A tryptophan in a loop near the end of the chain stands out in this site on a DUF2267 domain-containing protein from Halobacteria. The rest of the site is mostly helical and rich in acidic side chains. The binder is a nanobody, numbered sequentially rather than by an antibody scheme. All structures and binding changes here are computed, and none has been tested by experiment.

Target: MNFDEFTGEVQHRLELPGTGEAVRATRATMMTLGQRIPADNAEDLAASLPMEVKWYLTDAVDEHGERFDWSTFLDRVAEIEQADPADAAYHARVVVDLVRECVPESDFQQLRDQLPEDEDRGNWGKLFEVVDSGGWSEH

Starting nanobody: QVQLVESGGGLVQAGDSLRLSCAASGRTVPFSEMGWFRQAPGKERERVASISVFGGRTDYADSVKGRFTISRDNAKRTLYLQMNTLKPEDTAVYYCAAREFLKPPYWGQGTQVTVSS

Computed backbone of the complex, before any changes:
Amino acid sequence: MNFDEFTGEVQHRLELPGTGEAVRATRATMMTLGQRIPADNAEDLAASLPMEVKWYLTDAVDEHGERFDWSTFLDRVAEIEQADPADAAYHARVVVDLVRECVPESDFQQLRDQLPEDEDRGNWGKLFEVVDSGGWSEH
Amino acid sequence: QVQLVESGGGLVQAGDSLRLSCAASGRTVPFSEMGWFRQAPGKERERVASISVFGGRTDYADSVKGRFTISRDNAKRTLYLQMNTLKPEDTAVYYCAAREFLKPPYWGQGTQVTVSS
């Protein structure tokens, strides 16, 4: 998958009016993730991503990552992409779901392992709500 | 209106190979996910294999791993299932399924695969 395919799929899933909005959502989400997670995890995840998407993720990394919660993540994403917080939250969830489709399951699980889902430890389960709603269900 | 039409089913002997195809019509944008399901007489429908929009994630039922290969061609809007080393237990109606992002799937009418010993 190349960058145009990735951002085109983001645009399609989010029903965005243009590719510019999809690129901004992708960049905001991946840059902010890169700030949060250790450089080793970012590099592993990036190895399977399109070149521009990996640059968003790895350009912002710190060796150990900055500790912050879902609320801070959302504020940063919304600021970077210049979107309402509710839109920014949905954008981030969909971008992360598409990342799940691009990378080995083990690398995605390592990302989840870095992001504590308990409400009092960061509330990162909010990022994975689209990931967790996916799959084949008749019910 | 979306239609999924399976083809390539038939009667074969154990050990043979078959390739199923599923032609999607009624839209030009690739489906978020596609898959093959099967239903043997008196049994519930089960997932055989699934594939993501660009093929980066595939999943297989344990009973077919190493024998079956799912693939898709978005330019032709076609889903494939290569079935190698067929067994009598693989006898079923095989259904193509496709879904949009966060939407219920569309289903084909199915194609019969019969594997005789």

That tryptophan, the target's W136, is surrounded by the nanobody's E33, F37, S50, A97, R99 and P105. Nearby, nanobody F54 and F101 lie against the target's helices. Each mutant carries swaps in the nanobody and is compared with the template, the best design up to that point.

## Mutant 1: E33S and R57A

E33 in CDR1 hydrogen-bonds to the target's W136 and rests against it. R57 in CDR2 hydrogen-bonds to the backbone of target R100, despite their like charges.

Computed binding is essentially unchanged, and the template stays. S33 keeps both interactions with the tryptophan, A57 touches target E101, and nanobody S32 loses its hydrogen bond to target R13. Relief of charge repulsion may offset the lost bonds.

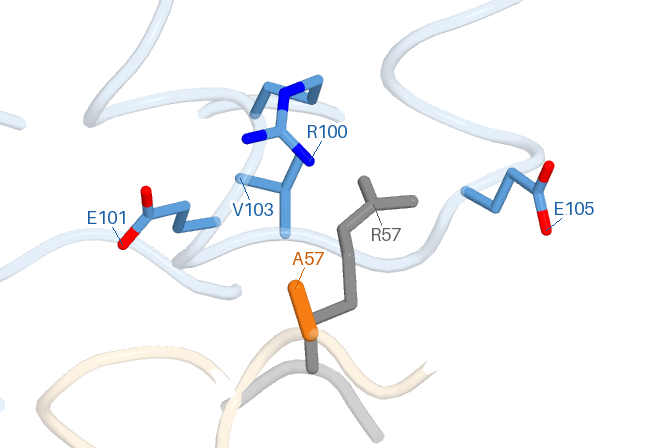
R57A near target R100, E101, V103 and E105, with the old side chain gray, the new one orange and the target blue. The close-ups each come from a single predicted structure, whose polar contacts are dashed; the discussion ignores those that don't recur across predictions.

## Mutant 2: A97G, A98G and R99N

These CDR3 residues all meet the target's W136, A98 only marginally. R99 also hydrogen-bonds to the backbone of target G135.

The mutant is a far poorer predicted binder, with no reliable placement on the target. Shorter side chains probably cover less of the tryptophan, and adjacent glycines may loosen the loop.

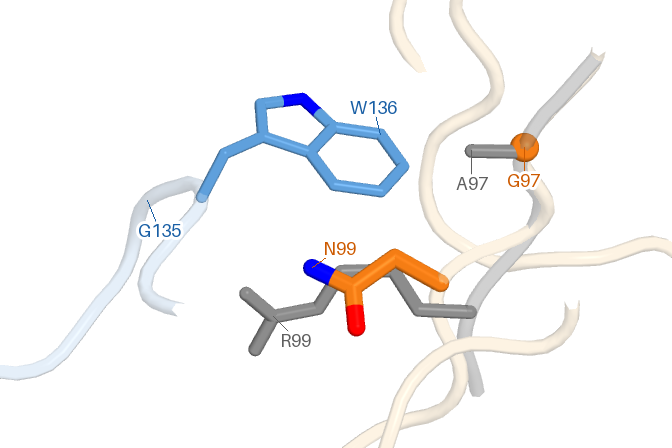
R99N and A97G, overlaid on the template's pose, beside target G135 and W136.

## Mutant 3: F101I and L102P

In CDR3, F101 lies against the target's R13, V94 and V130, while L102 grazes its Y90, V130 and S133.

Computed binding goes down sharply, and the pose becomes uncertain. Isoleucine lacks the broad face of a ring, and proline restricts the backbone, so either could be responsible.

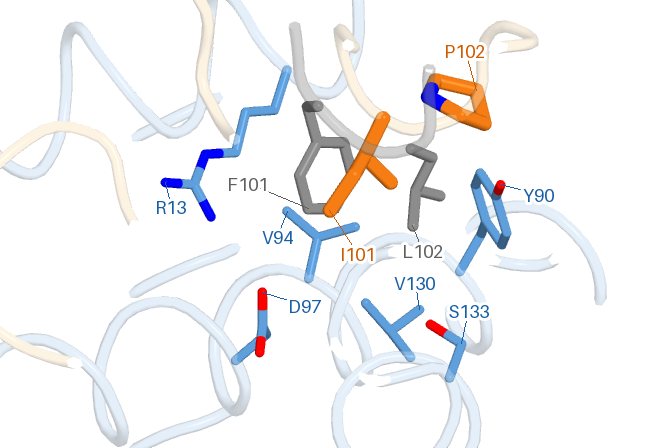
F101I and L102P with target R13, Y90, V94 and V130.

## Mutant 4: S52I

S52 in CDR2 sits against the target's E101.

Predicted binding holds about level, so the swap is not kept. I52 touches the same glutamate, and nanobody F54 gains target L98 and C102. However, the nanobody's S32 loses its bond to target R13, and its V53 leaves target E9. Gains and losses appear to cancel.

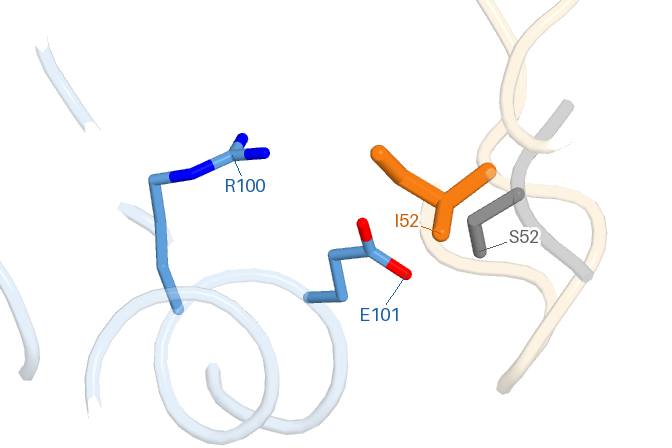
S52I next to target R100 and E101.

## Mutant 5: S50N, R99S and L102V

S50 in CDR2 and R99 both flank the target's W136, and L102 brushes the patch around its V130.

The combination is predicted to destabilize the complex greatly, and no dependable pose emerges. Serine cannot match arginine's reach along the tryptophan, although the other swaps may contribute.

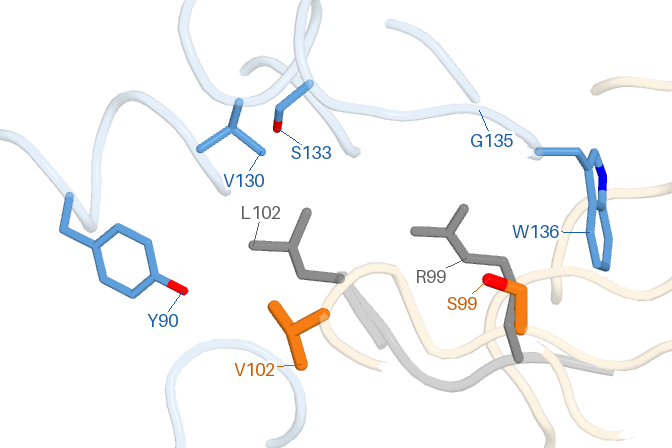
L102V and R99S, overlaid on the template's pose, with target Y90, V130, G135 and W136.

## Mutant 6: E33R, F101Y and L102F

E33 bonds to the target's W136, F101 covers its V94 and V130, and L102 lies at the edge of that patch.

This mutant is predicted to bind much more weakly, without a trustworthy pose. Arginine may be repelled by target R100, and the added hydroxyl or ring may crowd the valines. The effects cannot be separated.

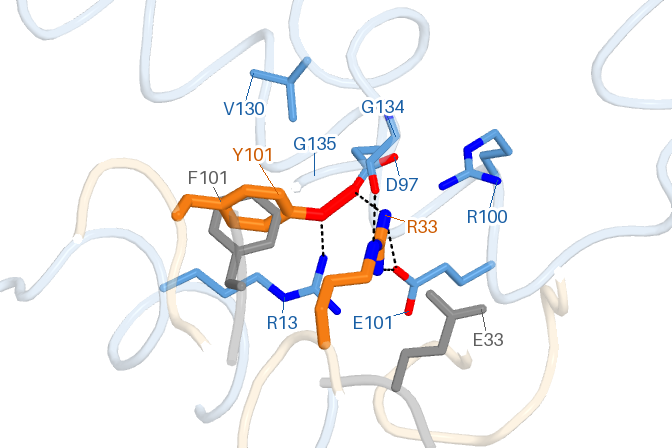
F101Y and E33R among target R13, D97, R100, E101 and V130.

## Mutant 7: G56I

G56 in CDR2 makes only a glancing contact with the target's E101.

Computed binding goes up, and this mutant becomes the template. I56 reaches target C102, and nanobody F54 picks up target L98 and C102. A side chain here probably fills space that glycine leaves empty and helps seat the neighboring ring.

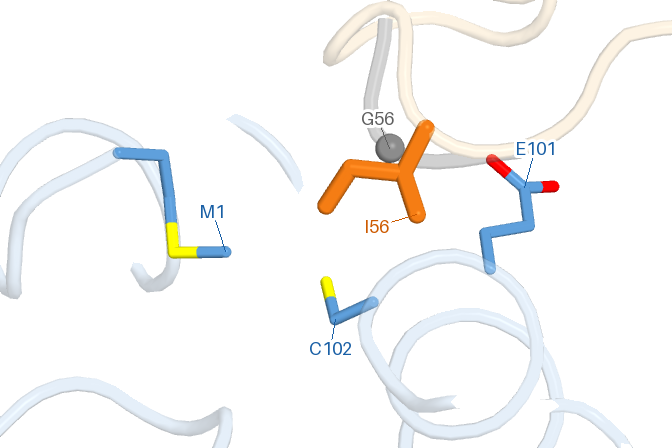
G56I beside target M1, E101 and C102.

## Mutant 8: P30E, S52I and I56R

P30 in CDR1 has no consistent partner. S52 touches the target's E101, and the newly added I56 its C102.

Together the swaps are predicted to strengthen binding, and all three enter the template. R56 forms a salt bridge with target E5, I52 stays against target E101, and E30 finds no regular contact.

The nanobody also shifts. Its E33 pairs with target R100, while approaching the like-charged E101, and its framework R47 pairs with target E105. Its S32 and E33 give up their hydrogen bonds to target R13 and W136, and its S50 leaves the tryptophan. Better charge pairing plausibly explains the gain, though no single swap can be credited.

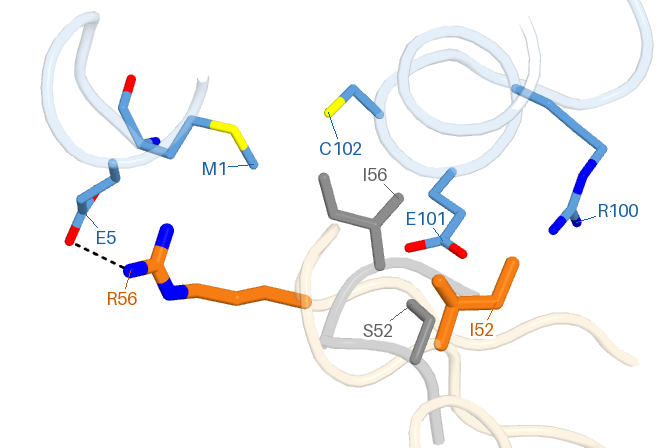
I56R and S52I with target M1, E5, R100, E101 and C102.

## Mutant 9: G55L

G55 in CDR2 lightly touches the target's M1, E101 and C102.

Computed binding drops steeply. L55 makes fuller contact with all three, but nanobody R47 loses its salt bridge to target E105, and nanobody F54 loses target F6. Leucine may wedge the partners apart, or the turn may need glycine's flexibility. More contact at one position can cost contacts elsewhere.

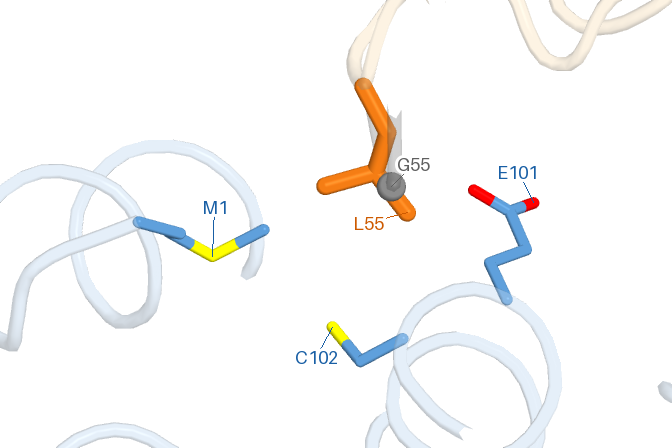
G55L against target M1, E101 and C102.

## Mutant 10: S32T and M34Y

In CDR1, S32 now only skims the target's R13, and M34 its W136.

The result is a better predicted binder and the new template. T32 lightly touches target R13 and E101, Y34 remains marginal to the tryptophan, and nanobody E30 nears the like-charged target E9. These contacts do not explain the gain, which might come from better support of the loop.

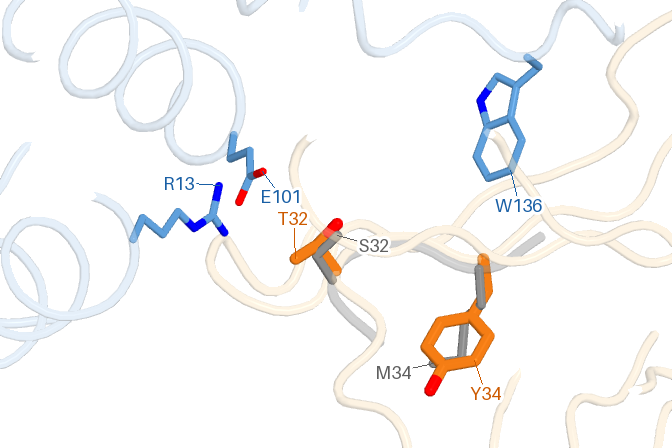
S32T and M34Y near target R13, E101 and W136.

## Mutant 11: Y34I, D59W and R99S

Y34 grazes the target's W136, and D59 in CDR2 sits against its like-charged E105. R99 now lies along target G134 and W136.

The swaps are predicted to weaken binding severely, leaving the pose unresolved. Any benefit from removing the acid is apparently outweighed, perhaps by the new bulk at 59 or the shortening at 99.

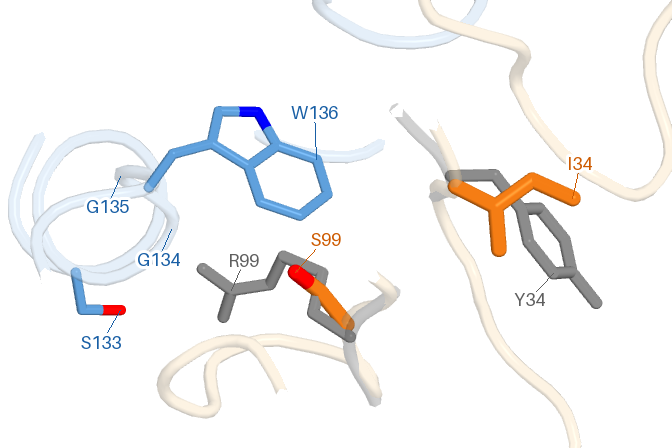
R99S and Y34I, overlaid on the template's pose, with target S133, G134, G135 and W136.

## Mutant 12: A97D

The methyl group of A97 rests on the target's W136.

This lone swap makes a far poorer predicted binder, with no convincing pose. Aspartate probably forces a larger, charged group into a snug nonpolar space, where shedding water is costly.

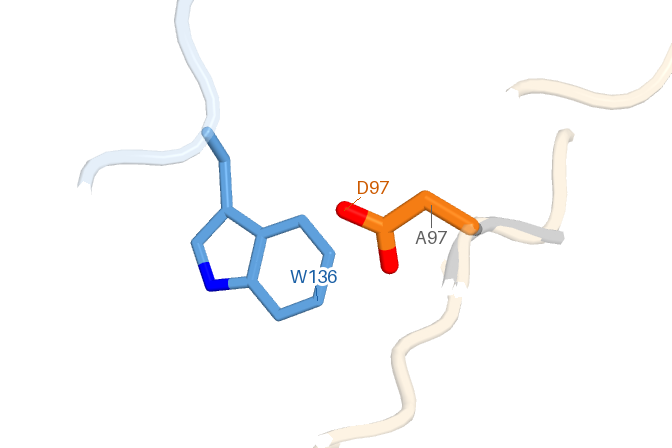
A97D, overlaid on the template's pose, beside target W136.

## Mutant 13: G35L, R57K and R99S

G35 in CDR1 lies just within reach of the target's W136, which R99 covers. R57 now hydrogen-bonds to the backbone of target R100 and V103.

Computed binding falls a long way, and the model cannot place the nanobody reliably. Leucine may crowd the tryptophan, serine may uncover it, and lysine offers fewer hydrogen-bonding options than arginine.

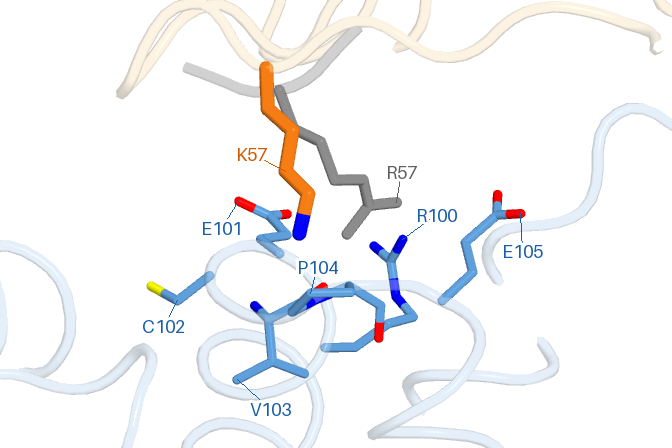
R57K, overlaid on the template's pose, with target R100, V103 and E105.

## Mutant 14: R57L and L102D

R57 holds the target backbone at R100 and V103, and L102 now sits firmly on target Y90 and V130.

The pair is predicted to destabilize the complex markedly, with no clear pose. Leucine's side chain cannot hydrogen-bond, and aspartate brings charge to a nonpolar patch. Since a mutant with R57A was tolerated, L102D is the likelier cause, although the pose has shifted since then.

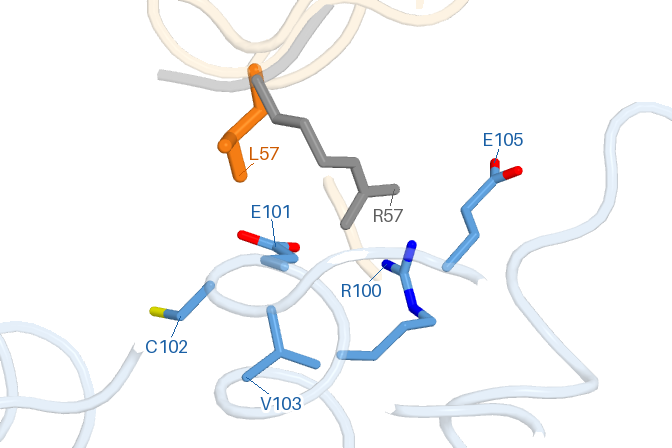
R57L, overlaid on the template's pose, near target R100, E101 and V103.

## Mutant 15: E33F, D59Y and L102F

E33 pairs with the target's R100 and touches its W136. D59 abuts target E105, and L102 covers target Y90 and V130.

The mutant is predicted to bind far more weakly, and its placement is uncertain. It gives up a salt bridge and adds three rings that may not fit.

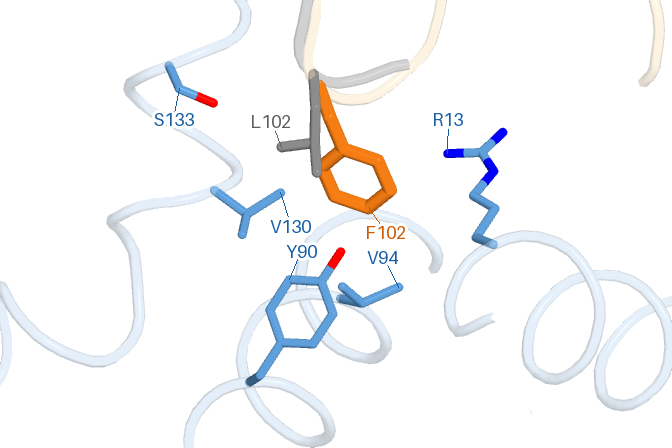
L102F, overlaid on the template's pose, with target R13, Y90, V94 and V130.

## The resulting design

The best design is mutant 10, which carries P30E, S32T, M34Y, S52I and G56R. It has a confidently modeled interface and is predicted to bind far more tightly than the starting nanobody.

Final nanobody: QVQLVESGGGLVQAGDSLRLSCAASGRTVEFTEYGWFRQAPGKERERVASIIVFGRRTDYADSVKGRFTISRDNAKRTLYLQMNTLKPEDTAVYYCAAREFLKPPYWGQGTQVTVSS

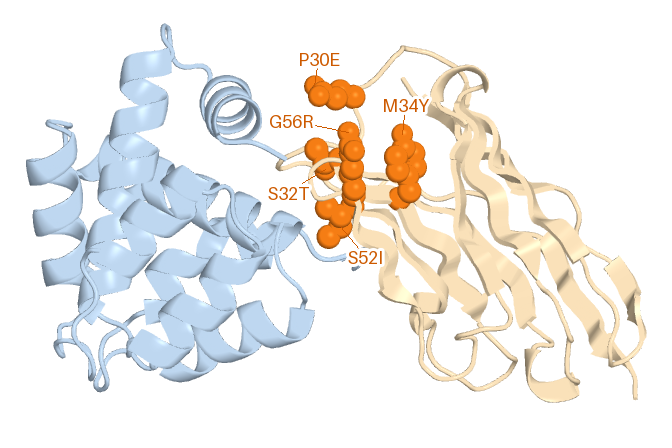
The final complex, with the target pale blue, the nanobody pale orange and the changed side chains as orange spheres.

## What this target wants

The predictions favor a close, largely nonpolar enclosure for the target's W136, formed chiefly by nanobody F37, A97, R99, P105 and W107. Position 97 suits a small, uncharged residue. Every mutant lacking R99 fares badly, though each has other swaps too.

Hydrophobic side chains cover two further patches. Nanobody F54 lies on target M1, F6, L98 and C102, while nanobody F101 and L102 span target R13, Y90, V94 and V130. Replacing either CDR3 residue looks risky, again judging only from combined swaps.

Around these patches, the models favor complementary charges: nanobody E33 with target R100, R45 with target E138, and R47 with target E105. Nanobody R57 bonds to the target backbone but may be dispensable. Position 56 does better with isoleucine than glycine and also accepts arginine, although that arginine's salt bridge to target E5 is not evident in the final model. The clearest things to avoid, each shown by a single swap, are an acid at 97 and bulk in place of G55.